# Editing a minibinder against glutathione S-transferase U23

The target was the GST N-terminal domain of *Arabidopsis thaliana* glutathione S-transferase U23.

Target sequence: EEIILLDYWASMYGMRTRIALEEKKVKYEYREEDLSNKSPLLLQMNPIHKKIPVLIHEGKPICESIIQVQYIDELWPDTN

Starting binder sequence: SRLRERPYAKRNLAELVRIRFPGLVDILELAEEVARLAANPGDEASLREAAARAEEVIRELDRAAEEEGVSPNVRRLLNEDRDRYREFIREVQ

Folding the sequences together gives this model.
């Protein structure tokens, strides 16, 4: 159940996803991107827009922060 | 099975920052400007302006982290972000 977040520390869109992950207590790997030298993984996972944040779950990318938040809410509902 | 009885949170999670941290919403565009300047530094005047704006972001992150009901995980995240803005300001000076 691997979750990776490709992000940039000052991104307001990434902040939404980070807050959602932390509120749900989801374990994830944070990977900081250098926006002047974007990683091959970022370019592979979001080839159309080449932007962060990108939420990767078991190798599958989700590229819109609003969709990422909905996805997190659906996978980790507030049942506790 | 009770899998579907717990509805998704009725509150809009995409609005989480806006609902929980209204002061932070007011400065998210400012934080985005700091991020653009930090990632692509042009001249020193632009960097000094970004540092001044980063100080405003720091104040709002501090306020957000002190809000009642903020979870420890989110408080830690807000404090870590604040510390990154402090580091940015130090590097500009």
């Amino acid at each position: 159940e691997e979750i990776i977040l490709l992000d940039y520390w000052a991104s307001m869109y990434g902040m939404r996803t980070r807050i959602a992950l932390e509120e749900k207590k989801v374990k994830y790997e944070y990977r900081e991107e250098d926006l002047s030298n974007k990683s091959p993984l970022l370019l592979q996972m979001n080839p159309i827009h080449k932007k962060i944040p990108v939420l990767i779950h078991e190798g599958k990318p989700i590229c819109e922060s609003i969709i990422q938040v909905q996805y997190i809410d659906e996978l980790w509902p507030d049942t506790n | 099975s009770r899998l579907r009885e717990r509805p998704y949170a009725k509150r809009n999670l995409a609005e989480l920052v806006r609902i929980r941290f209204p002061g932070l919403v007011d400065i998210l565009e400012l934080a985005e400007e700091v991020a653009r300047l930090a990632a692509n530094p042009g001249d020193e005047a632009s960097l000094r302006e970004a540092a001044a704006r980063a100080e405003e972001v720091i104040r709002e992150l501090d306020r957000a982290a002190e809000e009642e009901g903020v979870s420890p995980n989110v408080r830690r995240l807000l404090n870590e972000d604040r510390d990154r803005y402090r580091e940015f300001i130090r590097e500009v000076q």

Every structure and binding outcome here came from prediction rather than measurement.

## Mutant 1: R6H

Carrying R6H, the binder was predicted to attach about as firmly as the starting design, which remained the incumbent. Neither arginine nor histidine at this loop position gave it a reliable placement on the target.

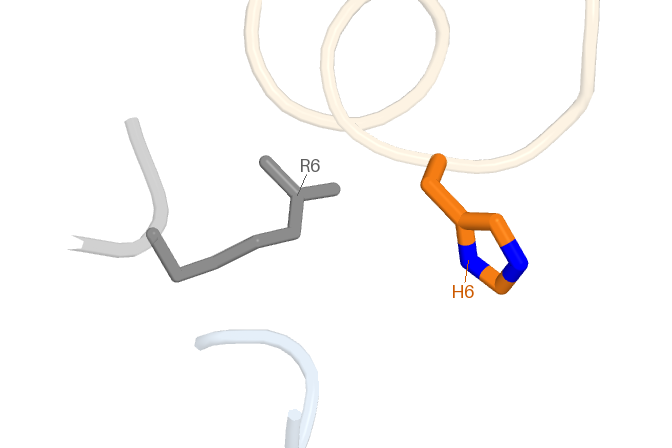
R6H, with the old binder overlaid on the new pose, the old side chain gray and the new orange; target residues, otherwise blue, are too distant to appear. Here and below, any dashes link polar atoms that lie close in one sampled model; the text counts only contacts that most of the models share.

## Mutant 2: A14Y+L28Y

Binding was modelled for A14Y+L28Y, and the result was parity with the incumbent. Large aromatic side chains in helices 1 and 2 left the binder's placement uncertain.

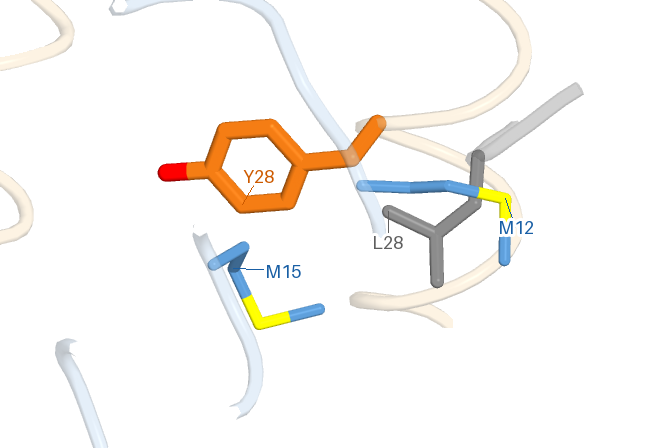
L28Y beside target M12 and M15.

## Mutant 3: E5L

The E5L mutant was expected to bind less avidly than the incumbent. A loop acid became hydrophobic, but without a dependable pose, contacts could not explain the loss.

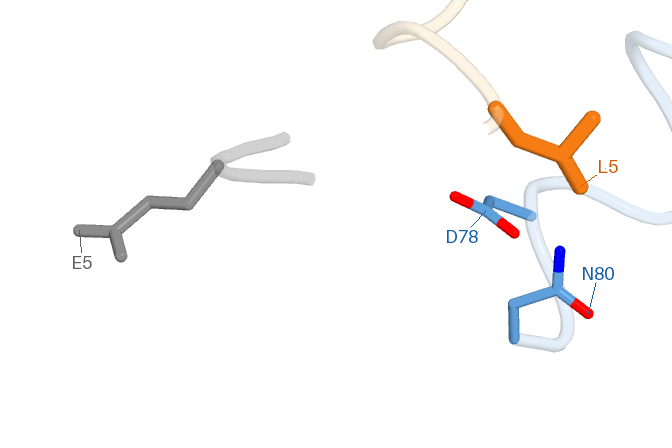
E5L near target D78 and N80, with the old binder overlaid.

## Mutant 4: L13H

With L13H, the binder was predicted to hold about as firmly as the incumbent. Replacing a helix 1 leucine with a more polar ring left the docking unresolved.

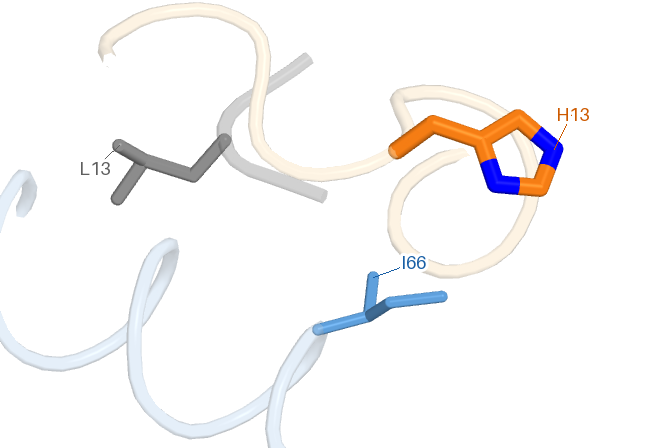
L13H near target I66, with the old binder overlaid.

## Mutant 5: L28Y

Computed binding for L28Y alone came out level with the incumbent. As in mutant 2, this helix 2 tyrosine produced no well-defined complex.

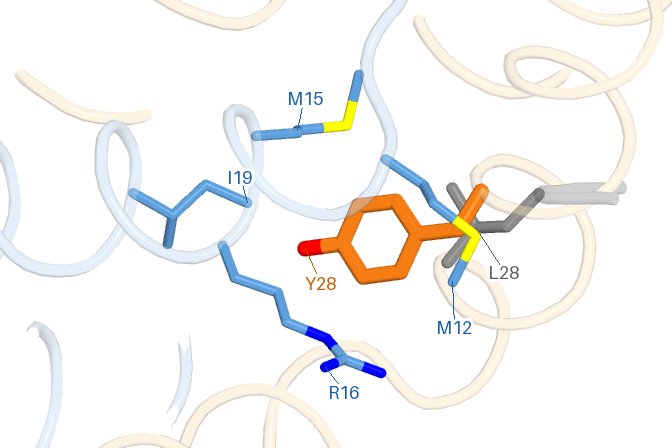
L28Y beside target M12, M15, R16 and I19.

## Mutant 6: D81K

The D81K mutant was predicted to bind far more avidly and became the incumbent. A credible pose emerged, in which K81 on binder helix 4 hydrogen-bonded to the backbone of target W9 and lay against target M12 and M15. A short, charged aspartate is costly to bury, so a longer side chain with more hydrocarbon probably suited these methionines better.

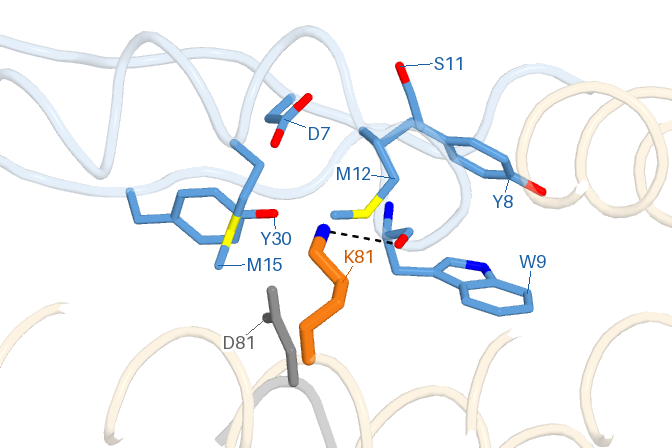
D81K among target W9, M12 and M15.

## Mutant 7: Y85L

Carrying Y85L, the binder was expected to attach about as firmly as the incumbent. The helix 4 tyrosine had touched target W9 and A10 and hydrogen-bonded to the latter's backbone, whereas leucine kept only W9. The pose shifted, and a new salt bridge from binder E15 to target R16 may have compensated.

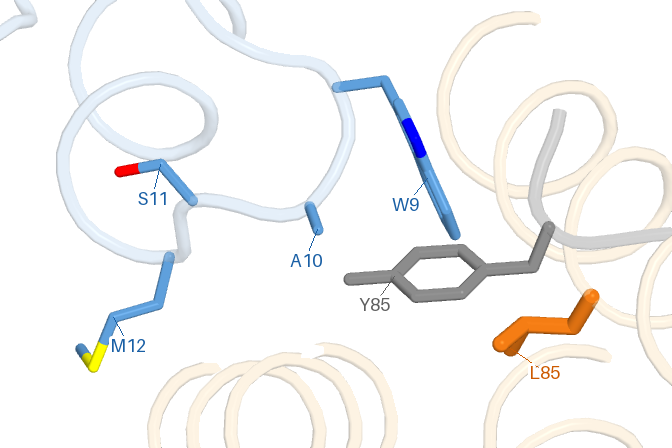
Y85L beside target W9 and A10.

## Mutant 8: K81Y+R84Q

Binding was modelled for K81Y+R84Q, and the result was a loss relative to the incumbent. On helix 4, the tyrosine kept target M15 but gave up M12 and the W9 backbone bond. The glutamine still met target W9 but lacked arginine's salt bridge to target E32. Either edit could have been responsible.

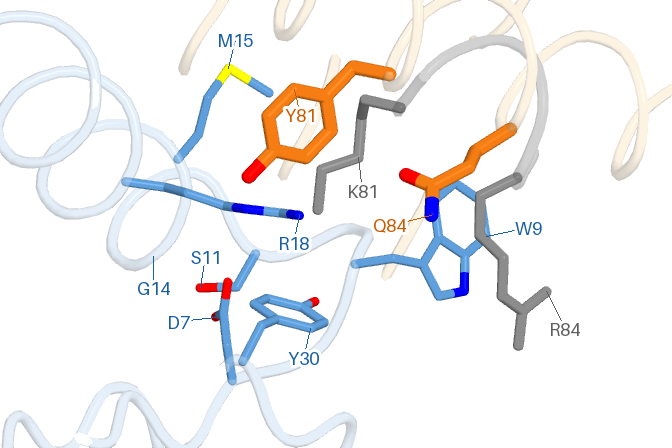
K81Y+R84Q near target W9, M15 and R18.

## Mutant 9: A38F+K81Y

The A38F+K81Y mutant was predicted to bind slightly more avidly, and both edits entered the incumbent. Position 38 in helix 2 went from grazing target W9 to grazing target Y8, while binder Y81 again kept only target M15. In the shifted pose, binder R20 formed a salt bridge with target E23, binder F21 also met E23, and binder L24 reached target I19. Neither edit was isolated, though the result cast suspicion on R84Q in mutant 8.

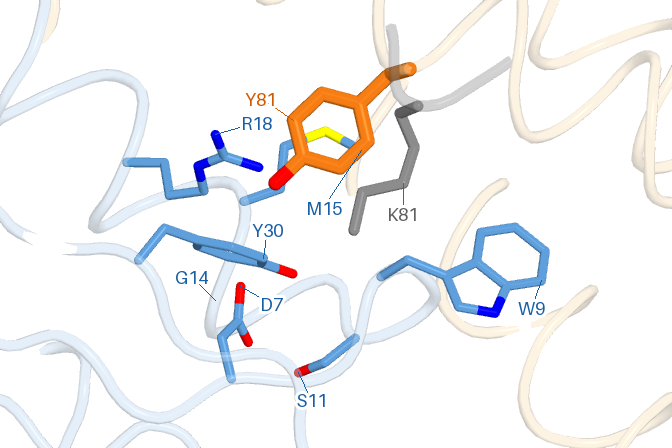
K81Y near target W9, M15 and R18.

## Mutant 10: E5L

With E5L, the binder was predicted to hold about as firmly as the new incumbent. The loop glutamate had lacked a steady partner, whereas leucine reached target D73. Binder R2 gained a salt bridge to target D78 as binder R20 lost its bridge to target E23, perhaps an even trade.

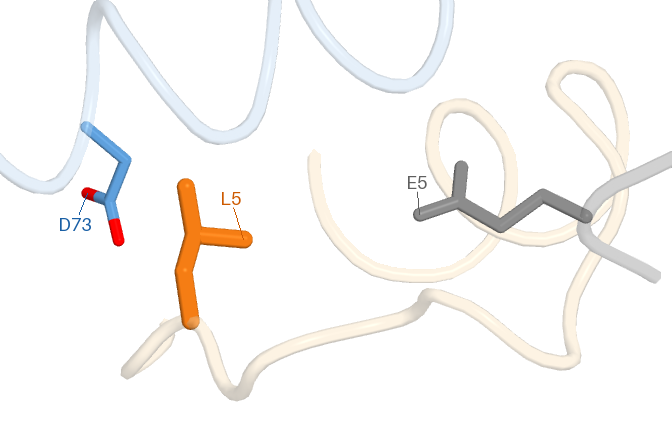
E5L beside target D73, with the old binder overlaid.

## Mutant 11: E5L+E32D

Computed binding for E5L+E32D showed parity with the incumbent. This time the loop leucine lay against target Q70 and E74. In helix 2, the shorter aspartate preserved glutamate's contact with target M12, suggesting some tolerance for length there.

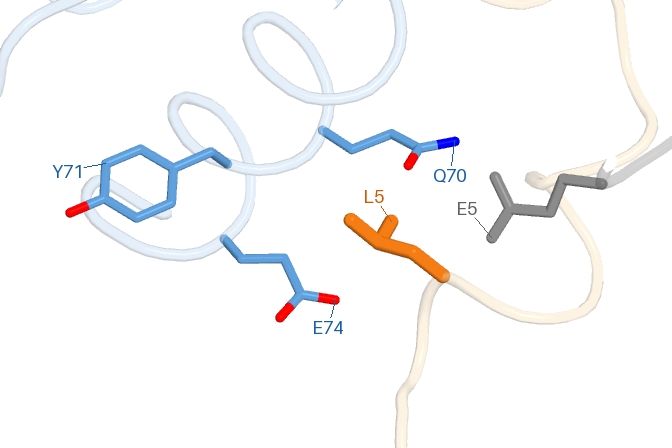
E5L near target Q70, Y71 and E74, with the old binder overlaid.

## Mutant 12: A31L+R84I

The A31L+R84I mutant was expected to bind far less avidly than the incumbent. In helix 2, alanine had only brushed target A10 and M15, while leucine pressed against M12 and M15. In helix 4, isoleucine retained target W9. The pose moved, and binder R20 lost its salt bridge to target E23. Either branched side chain may have fitted poorly, but their effects could not be separated.

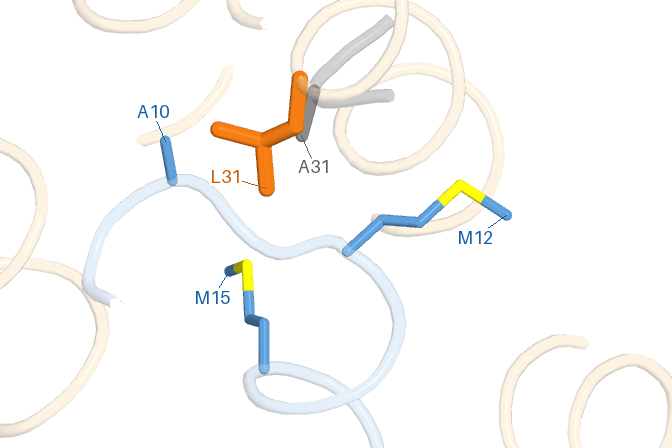
A31L beside target A10, M12 and M15.

## Mutant 13: K10M

Carrying K10M, the binder was predicted to attach less firmly than the incumbent. The loop lysine had made no lasting contact, whereas methionine reached target M12, Y13 and R16. Meanwhile, binder L28 lost target M12 and binder R20 lost target E23, so the loop may have gained its foothold at the helices' expense.

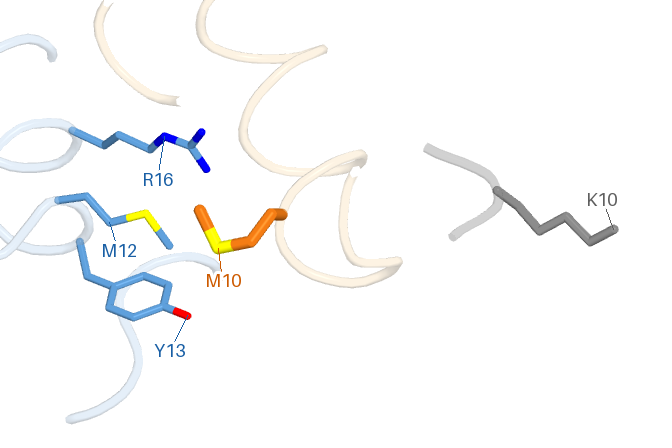
K10M near target M12, Y13 and R16, with the old binder overlaid.

## Mutant 14: L3K

Binding was modelled for L3K, and it roughly matched the incumbent. Unlike the unengaged loop leucine, lysine formed a salt bridge with target D73, but it also approached the positive target K24. Attraction and repulsion may have cancelled.

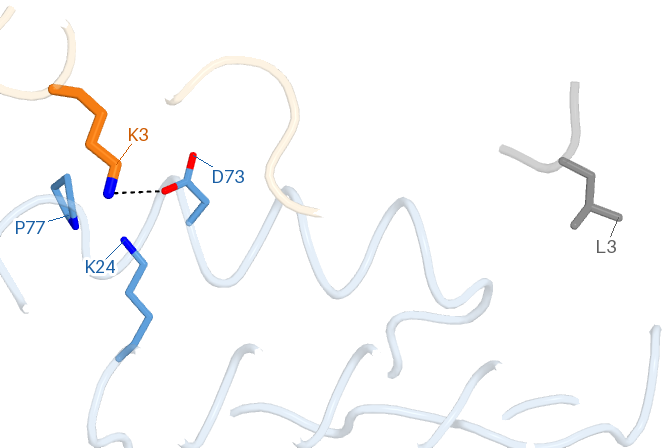
L3K near target K24, D73 and P77, with the old binder overlaid.

## Mutant 15: L28Q

The L28Q mutant was predicted to bind about as well as the incumbent. The helix 2 leucine had covered target M12, M15 and R16. Glutamine touched target M12 and Y13 and hydrogen-bonded to Y13 and R16, plausibly offsetting the lost hydrophobic contact.

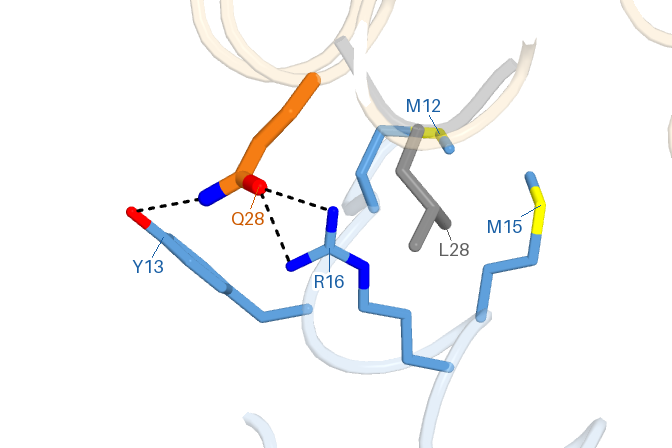
L28Q among target M12, Y13, M15 and R16.

## Mutant 16: Y8L+L16M

With Y8L+L16M, the binder was expected to hold about as firmly as the incumbent. Neither position had steadily engaged the target. The loop leucine now skimmed target I66, I67 and Q70, and the helix 1 methionine met target A20 and V69. Binder L24 and L28 lost target I19 and M12, respectively, possibly erasing any benefit.

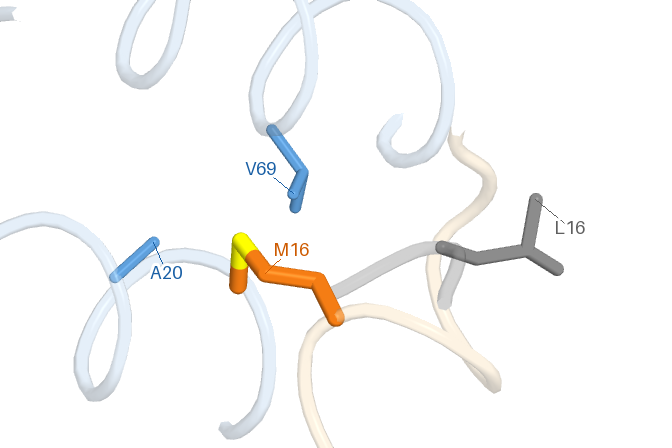
L16M beside target A20 and V69, with the old binder overlaid.

## Mutant 17: A31M

Computed binding for A31M showed a large gain, making this mutant the incumbent. Where the helix 2 alanine had scarcely reached target A10 and M15, methionine nestled against M12 and M15. As the pose adjusted, binder Y81 also gained target R18.

Leucine had reached the same methionines in mutant 12, so contact alone did not explain the gain. A flexible, unbranched chain may have fitted better, or R84I may have masked a benefit from leucine.

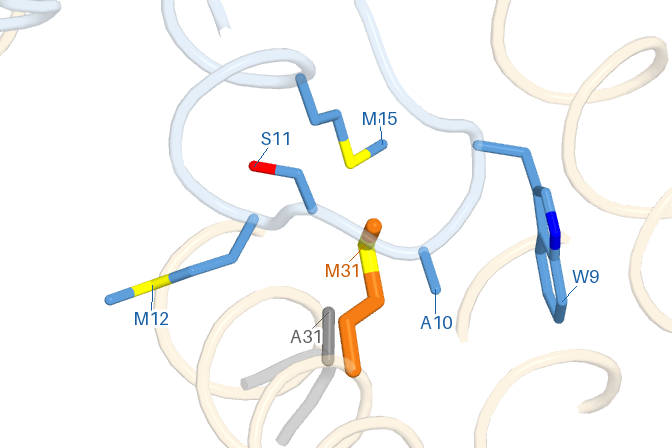
A31M beside target A10, M12 and M15.

## Mutant 18: N73H+Y81L

The N73H+Y81L mutant was predicted to bind far less avidly than the incumbent. On helix 4, histidine kept asparagine's contact with target E22 and added K25, while leucine kept target M15 but exchanged R18 for W9. Binder F21, I27 and M31 parted from target I19, M15 and M12, respectively. This loosening of hydrophobic contacts may explain the loss, though neither edit could be blamed alone.

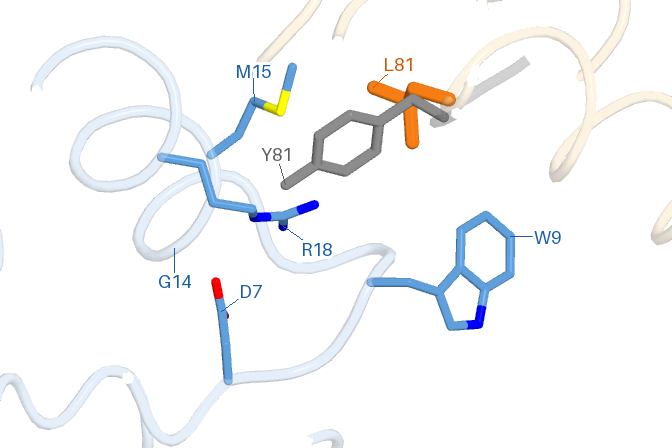
Y81L near target W9, M15 and R18.

## What this target wants from a binder

The best design was mutant 17, predicted to bind far better than the start and with a confidently modelled interface. It carried A31M+A38F+D81Y, the last reached by way of lysine.

Final sequence: SRLRERPYAKRNLAELVRIRFPGLVDILELMEEVARLFANPGDEASLREAAARAEEVIRELDRAAEEEGVSPNVRRLLNEYRDRYREFIREVQ

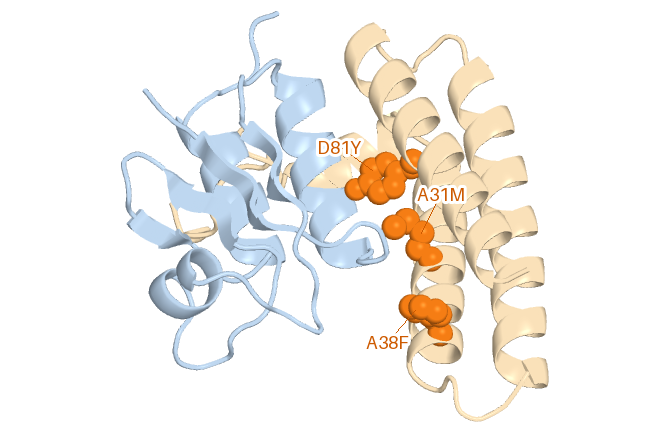
The final complex, with the target pale blue, the binder pale orange and the side chains of A31M+A38F+D81Y as orange spheres.

The predictions favor hydrophobic cover over target M12, M15 and I19, supplied by binder V17, F21, L24, I27, L28, M31 and L77. The clearest gains came from methionine at binder position 31 and from replacing aspartate at 81 with lysine. Tyrosine also served at 81 alongside A38F, whose own contribution remained unknown.

Around this core, the favored model pairs opposite charges: binder R20 with target E23, and binder E80 with target R18. Binder L13 rests against target A20, K24, V69 and D73, and binder N73 and V74 meet target E22. Binder R84, Y85 and F88 gather around target W9. Leucine at binder position 85 and glutamine at 28 were tolerated without gain.

The predictions argue against aspartate at binder position 81, K10M and the N73H+Y81L pair. They also suggest keeping binder R84, although it was only replaced alongside other edits. Extra contacts from the binder's N-terminal loop brought no predicted improvement, and came with losses along the existing interface.